Design review of a nanobody against the Moabitevirus baseplate wedge subunit

The nanobody covers a patch of the Moabitevirus baseplate wedge subunit formed by a strand with an accessible backbone edge, a helix running into a loop, and a second strand followed by an acidic loop residue. All structures and binding effects described here are computed predictions, not measurements.

Target sequence: MATNLIDAMNNPGQPEYYSRGFYNIVEDHLQWLQDPINSNMYKVSGMEAHRYYGRFYAYLRDVVGANKPEYYYTILRVNNMTSPMQFDENWHEVLIPKDGKIDTLMEKYLAFKAG

Starting binder sequence: EVQLVESGGGLVQAGGSLRLFCAASGFSYGGPPMAWLRQAPGKRREWVADIYRNGAANYADSVKDRFTISRDNAKNTVSLQMNSLKPEDTAIYFCARAALIDPDLDYSDPDVYDYWGQGTQVTVSS

Predicted starting complex, target first:
Amino acid sequence: MATNLIDAMNNPGQPEYYSRGFYNIVEDHLQWLQDPINSNMYKVSGMEAHRYYGRFYAYLRDVVGANKPEYYYTILRVNNMTSPMQFDENWHEVLIPKDGKIDTLMEKYLAFKAG
Amino acid sequence: EVQLVESGGGLVQAGGSLRLFCAASGFSYGGPPMAWLRQAPGKRREWVADIYRNGAANYADSVKDRFTISRDNAKNTVSLQMNSLKPEDTAIYFCARAALIDPDLDYSDPDVYDYWGQGTQVTVSS
């Protein structure tokens, strides 16, 4: 746990990814992110679901290899979770936005904020 | 932009060894499997080995016990240690990566890989 927490603390990403304004953009575009054009379906083994029970962000870090913690809440919402503690043995697959798709929404947010 | 960049190819005598490296950059997620494939002149691309993020690896029968695939998740690199090289191993070697994690896919099938490097030439002389 400590190694990945240290990396996250050192590389948190742009603060705007944690803003309420950006989260509103994410909520408005959840269906777009969830579309197979924009997300891949990653399958979750029973062993992984058991090992990471109640710890969705640890699953993202260790199994999905998501190394940008600023993406985690967006990925949580793409999977229709409101808490990482909801991850359990009933989750057989997770949606993972394709490279660049979350950043596309950030670009949209920054452009809207500037204008 | 996502990139896979191979290095370490070259000319080597039969019985020799060579180590290939693949550097992955621009990917937001390191979880999907990575592989080495090769293409000899006049032949189709052939799967050589694949490796999951957890280190589990699979090998083609033709290279089993001679080649070792390994993965450094912190550096986003994959390597292929090739020992006891034969002239039949002469090929362009490609690093490849899948788009998703699916244990039901056949990762020995080249068509499951969505991202490819430019390739590095390995020539084994007799």
């Amino acid at each position: 746990m400590a190694t990945n927490l240290i990396d996250a603390m050192n590389n948190p990403g742009q603060p705007e990814y944690y803003s309420r304004g950006f989260y509103n953009i994410v909520e408005d575009h959840l269906q777009w992110l969830q579309d197979p054009i924009n997300s891949n379906m990653y399958k979750v083994s029973g062993m992984e679901a058991h090992r990471y029970y109640g710890r969705f962000y640890a699953y993202l870090r260790d199994v999905v290899g998501a190394n940008k913690p600023e993406y985690y809440y967006t990925i949580l919402r793409v999977n229709n979770m409101t808490s990482p503690m909801q991850f359990d043995e009933n989750w057989h697959e997770v949606l993972i936005p394709k490279d660049g798709k979350i950043d596309t929404l950030m670009e949209k947010y920054l452009a809207f904020k500037a204008g | 932009e996502v990139q896979l960049v191979e290095s370490g190819g070259g000319l080597v005598q039969a019985g020799g060894s060579l180590r290939l490296f693949c550097a992955a950059s621009g990917f937001s997620y390191g979880g999907p499997p990575m592989a080495w494939l090769r293409q000899a002149p006049g032949k189709r691309r052939e799967w050589v080995a694949d490796i999951y993020r957890n280190g589990a690896a699979n090998y083609a029968d033709s290279v089993k016990d001679r080649f070792t695939i390994s993965r450094d998740n912190a550096k986003n690199t994959v390597s292929l240690q090739m020992n006891s090289l034969k002239p039949e191993d002469t090929a362009i070697y490609f690093c490849a990566r899948a788009a998703l994690i699916d244990p039901d896919l056949d990762y020995s099938d080249p068509d499951v890989y969505d991202y490819w490097g430019q390739g590095t030439q390995v020539t084994v002389s007799s």

Numbering is sequential along each chain and follows no antibody scheme. At the start, binder CDR1 lies over target Tyr42, Val64 to Ala66, Ile96, Pro97 and Asp99. CDR2 meets target Asp62 and Gly65, and CDR3 runs along the target strand from Asn40 to Lys43. Each step changes the parent sequence, meaning the best design so far, and is compared with it.

Step 1. Here Tyr29→Met in CDR1 sharply lowers predicted binding. The tyrosine rests against target Val64, Ala66, Ile96 and Pro97 and hydrogen bonds to the Pro97 backbone. Methionine has neither the ring nor the hydroxyl, which may explain the loss, although the variant cannot be placed reliably. Tyr29 stays.

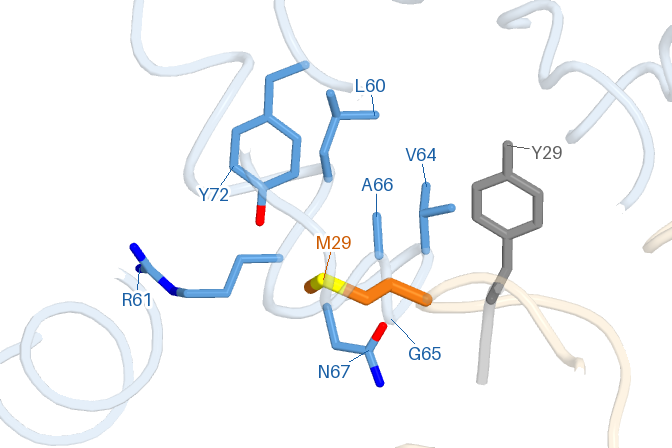
Tyr29→Met is overlaid on the parent pose near target Val64, Gly65 and Ala66, with the old side chain gray, the new one orange and target residues blue. These views use one predicted model apiece and draw its polar contacts as dashes; a bond that most other predictions lack is treated as absent in the text.

Step 2. Binding after Pro32→Ile in CDR1 is predicted to be much weaker. The proline sits against target Tyr42, while the isoleucine variant has no dependable pose. A branched side chain may fit poorly here, or the loop may need proline's constrained backbone. The change is dropped.

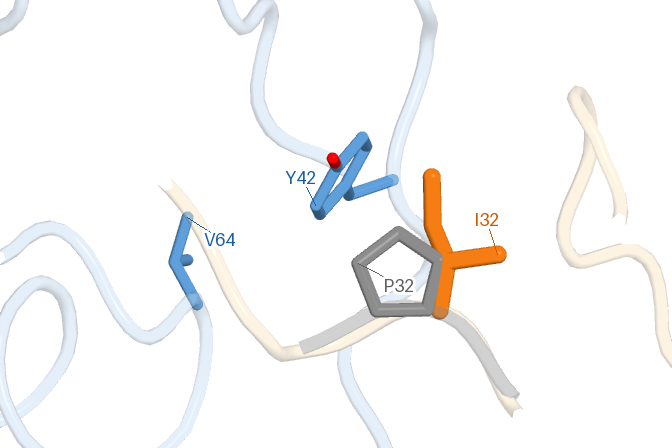
Pro32→Ile is overlaid on the parent pose beside target Tyr42 and Val64.

Step 3. If the binder takes Phe27→Ile in CDR1 and Asp102→Ser in CDR3, it is expected to bind far less strongly. Phe27 only grazes target Asp99, whereas Asp102 forms a salt bridge with target Lys43. Losing that charge pair is a plausible cause, but the new contacts are uncertain and the two changes cannot be separated. Neither is kept.

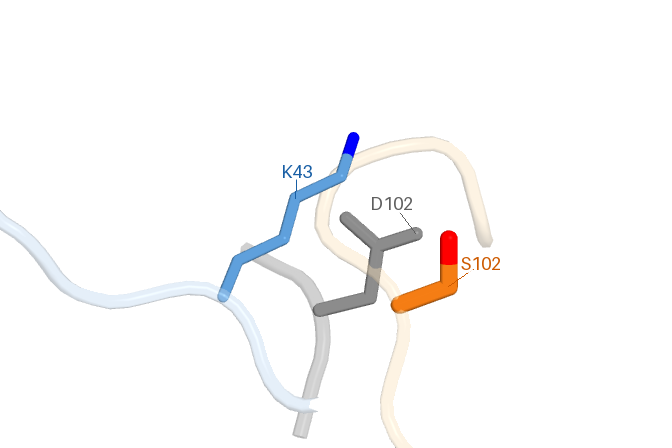
Asp102→Ser is overlaid on the parent pose beside target Lys43.

Step 4. In the CDR3 mutant Pro103→Ala, predicted binding is greatly diminished. The proline lies against target Lys43, and the variant gives no trustworthy complex. Alanine is smaller and more flexible, so it may support this stretch of loop less well. Pro103 stays.

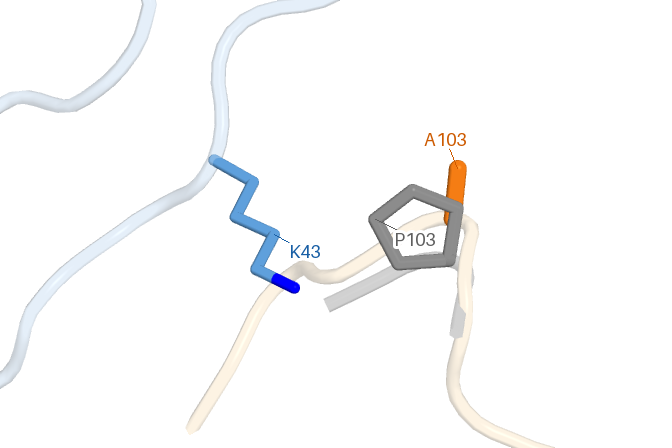
Pro103→Ala is shown with target Lys43.

Step 5. The effect of Arg53→Tyr in CDR2 is improved predicted binding. Arginine hydrogen bonds to the backbone of target Asp62 and touches Gly65. Tyrosine lies against both and hydrogen bonds to target Asn67, suggesting that a flat ring with a polar tip suits this helix end. Binder Ser28 also gains packing against target Asp99, and binder Pro103 against target Ser45. This variant becomes the parent sequence.

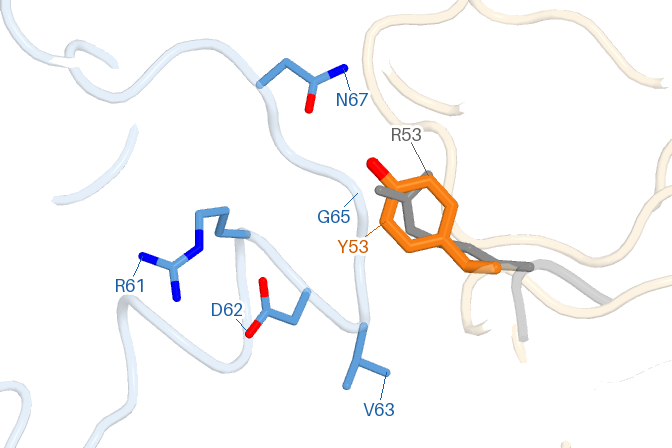
Arg53→Tyr is shown with target Asp62, Gly65 and Asn67.

Step 6. Here Tyr29→Val greatly lowers modelled binding. In the parent sequence, the tyrosine contacts target Val64, Ala66 and Ile96 and hydrogen bonds to the Pro97 backbone. The variant's placement is uncertain, but valine is probably too short to span this patch, and its side chain cannot hydrogen bond. The change is dropped.

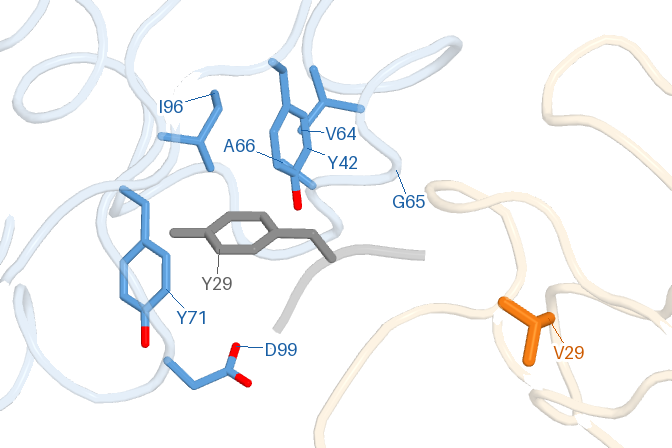
Tyr29→Val is overlaid on the parent pose near target Val64, Ala66 and Ile96.

Step 7. Binding after Pro103→Gly is computed to be much weaker. Proline touches target Lys43 and Ser45, while glycine makes no consistent contact. Binder Pro32 also loses its packing with target Tyr42, and a new salt bridge from binder Asp104 to target Lys43 does not compensate. As with alanine, the loss of proline's bulk or rigidity may be responsible. Pro103 stays.

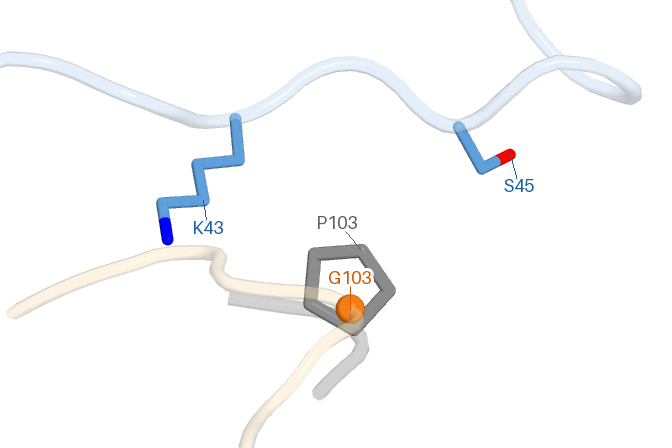
Pro103→Gly is shown with target Lys43 and Ser45.

Step 8. If CDR1 takes Ser28→Arg and Gly30→Asp, the binder is expected to bind less strongly. Arg28 gives up serine's hydrogen bonds to target Asp99. It gains a hydrogen bond to target Tyr71 and a salt bridge to target Asp103, but sits close to the like charge of target Lys68. Asp30 keeps glycine's backbone hydrogen bond with target Gly65 and loses the one with Val64. Either change could account for the decline, and neither is kept.

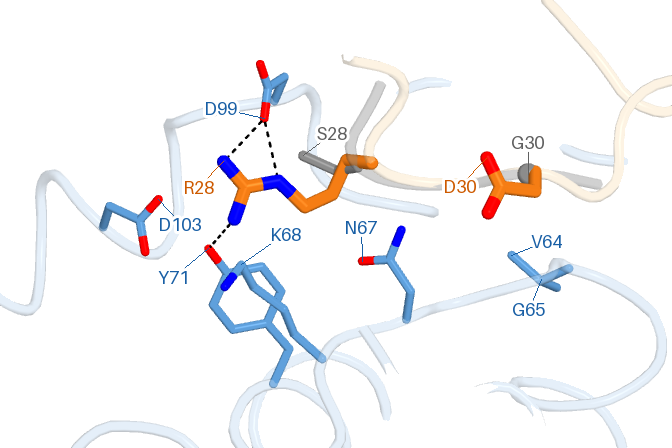
Ser28→Arg and Gly30→Asp are shown with target Val64, Gly65, Lys68, Tyr71, Asp99 and Asp103.

Step 9. In the CDR3 mutant Ala99→Tyr, predicted binding is diminished. Both residues only brush target Asn40 and Tyr42, so the contacts do not explain the decline. The binder keeps Ala99.

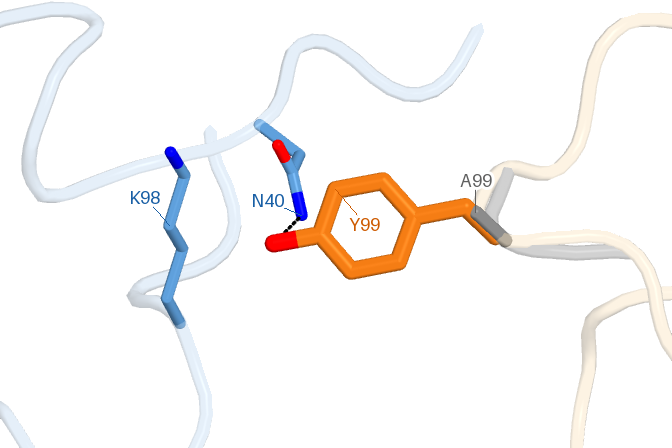
Ala99→Tyr is shown with target Asn40 and Lys98.

Step 10. The effect of Asp102→Tyr is a large reduction in predicted binding. The aspartate pairs with target Lys43, and the tyrosine variant cannot be positioned with confidence. A neutral ring cannot form that salt bridge, and neither can the serine of step 3, so the negative charge probably matters. Asp102 stays.

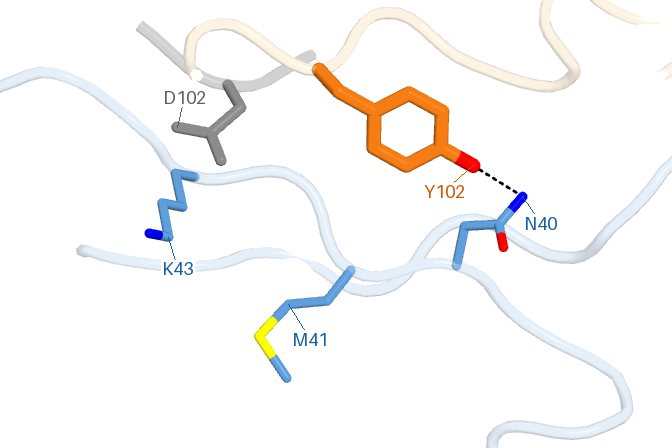
Asp102→Tyr is shown with target Asn40, Met41 and Lys43.

Step 11. Here Leu100→Ile in CDR3 greatly raises predicted binding. Both side chains rest against target Asn40 and Tyr42, so the contacts alone do not explain the gain. Isoleucine branches at its beta carbon and favors an extended backbone, which may help CDR3 lie along the target strand. Ile100 joins Tyr53 in the parent sequence.

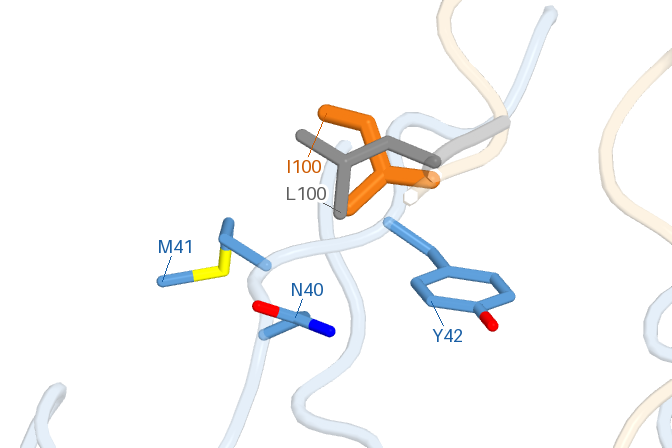
Leu100→Ile is shown with target Asn40, Met41 and Tyr42.

Step 12. Binding after Tyr52→Arg in CDR2 and Ile100→Val in CDR3 is predicted to be stronger. Position 52 has no persistent target contact before or after. Valine, also beta-branched, keeps the packing against target Asn40 and Tyr42, while binder Pro103 loses contact with target Ser45. These contacts offer no clear reason for the gain, and neither change can be credited alone. Both enter the parent sequence.

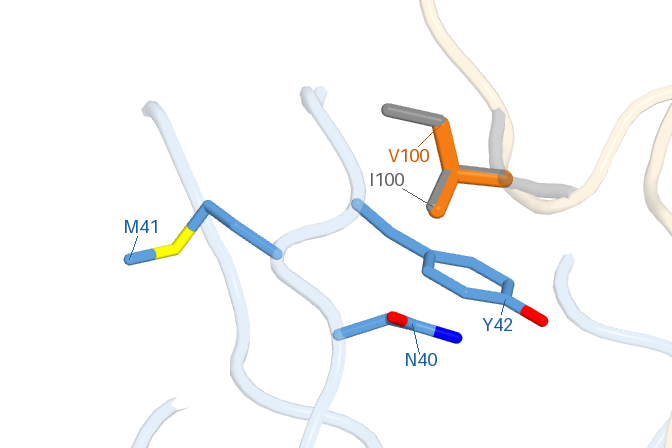
Ile100→Val is shown with target Asn40, Met41 and Tyr42.

Step 13. If the binder takes Phe27→Tyr and Pro32→Ile, it is expected to bind much less strongly. In the parent sequence, Phe27 skims target Asp99 and Pro32 meets target Tyr42, but the variant's contacts are uncertain. Pro32→Ile is heavily penalized alone in step 2, making it the likelier cause, and the effect of Tyr27 is unresolved. Both changes are dropped.

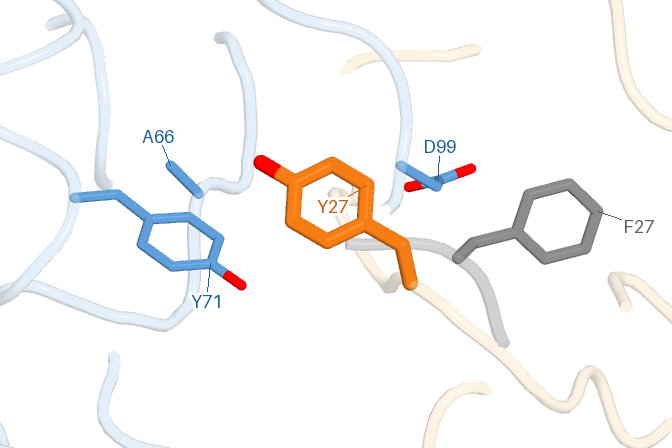
Phe27→Tyr is overlaid on the parent pose near target Ala66, Tyr71 and Asp99.

Step 14. In the mutant Tyr29→Gln, modelled binding is greatly diminished. Glutamine still reaches target Val64, Ala66 and Ile96 but loses both the packing and the hydrogen bond at Pro97. Added contacts from binder Val100 to target Met41 and from binder Pro103 to target Ser45 do not compensate. Together with methionine and valine, this suggests that the site favors tyrosine's combination of ring, reach and hydroxyl. Tyr29 stays.

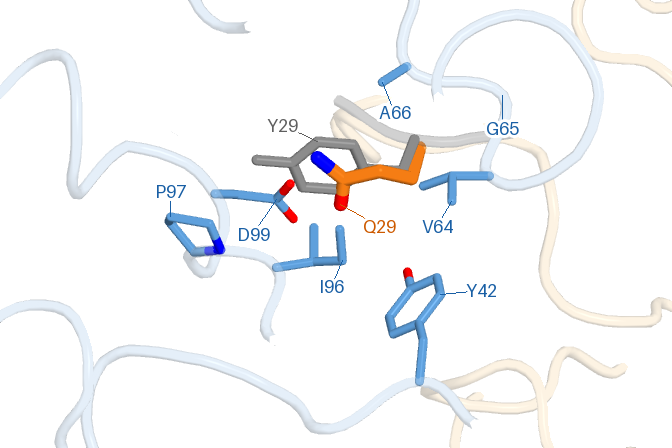
Tyr29→Gln is shown with target Val64, Ala66, Ile96 and Pro97.

Step 15. The joint effect of Ser28→Thr and Pro32→Gly is much reduced predicted binding. Threonine preserves serine's hydrogen bonds to target Asp99 and adds packing there and at Tyr71, while glycine loses proline's contact with target Tyr42. The backbone of binder Ala99 gains a hydrogen bond to that tyrosine, and binder Pro103 touches target Ser45. Losing Pro32 seems the likelier cause, though neither change is tested alone. Neither is kept.

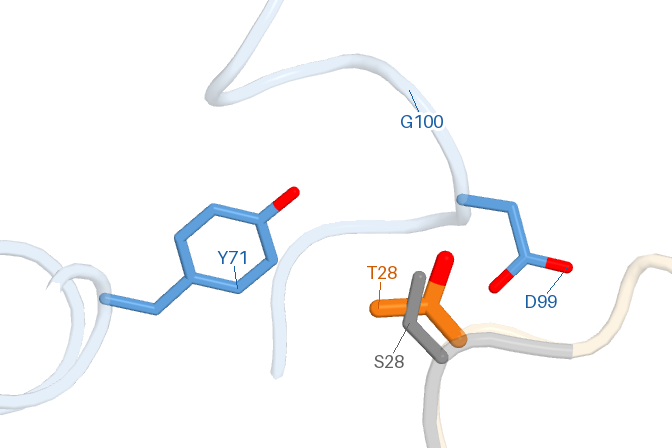
Ser28→Thr is shown with target Tyr71, Asp99 and Gly100.

Step 16. Here Pro32→Leu lowers predicted binding. Leucine still meets target Tyr42, but other contacts shift. Binder Ser28 gains a backbone hydrogen bond with target Asn67 and packing with target Tyr71, and binder Arg97 forms a salt bridge with target Asp99. Meanwhile, binder Ile101 loses contact with target Val63, and binder Asp102 loses its salt bridge to target Lys43. The larger side chain may disturb how CDR3 sits. Pro32 stays.

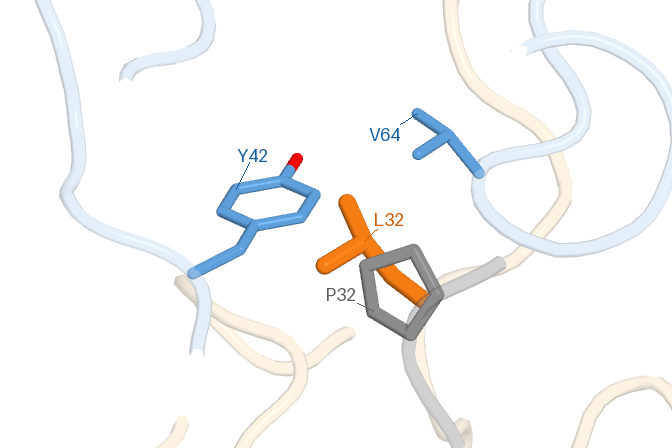
Pro32→Leu is shown with target Tyr42 and Val64.

The best design overall comes from step 12. It differs from the start by Tyr52→Arg, Arg53→Tyr and Leu100→Val, and is predicted to bind far more strongly, with a confidently modelled interface.

Final binder sequence: EVQLVESGGGLVQAGGSLRLFCAASGFSYGGPPMAWLRQAPGKRREWVADIRYNGAANYADSVKDRFTISRDNAKNTVSLQMNSLKPEDTAIYFCARAAVIDPDLDYSDPDVYDYWGQGTQVTVSS

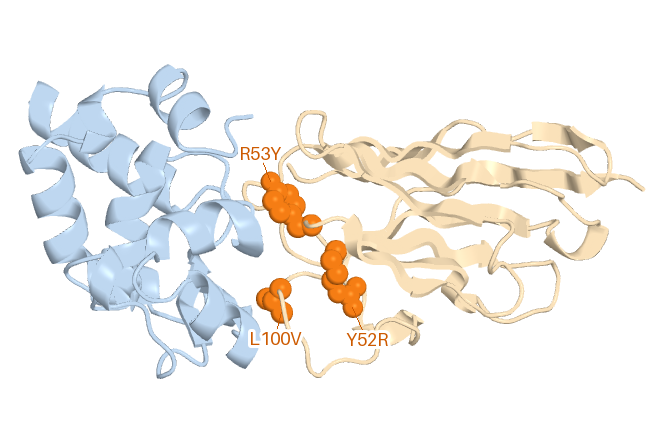
The whole final complex is shown with the target pale blue, the binder pale orange and the side chains that differ from the start as orange spheres.

In CDR1, the predictions favor tyrosine at position 29, covering target Val64, Ala66, Ile96 and Pro97 and hydrogen bonding to the Pro97 backbone, and proline at 32 against target Tyr42. Binder Ser28 hydrogen bonds to target Asp99, while binder Gly30 and Gly31 pair with the target backbone around Val64 and Gly65, although none of these three is tested alone. In CDR2, tyrosine is favored over arginine at 53, where it lies against target Asp62 and Gly65. Its hydrogen bond to target Asn67 is absent from the final model.

In CDR3, the predictions favor a beta-branched hydrophobic residue at 100 against target Asn40 and Tyr42, with valine supported only in combination with binder Arg52. Binder Ile101, which is never varied, pairs its backbone with target Lys43. That lysine is best met by an acidic side chain at binder position 102 and proline at 103. The predictions argue against replacing binder Tyr29 or either of these interface prolines, removing the charge at 102, placing a bulky ring at 99, or introducing Arg28 and Asp30 together.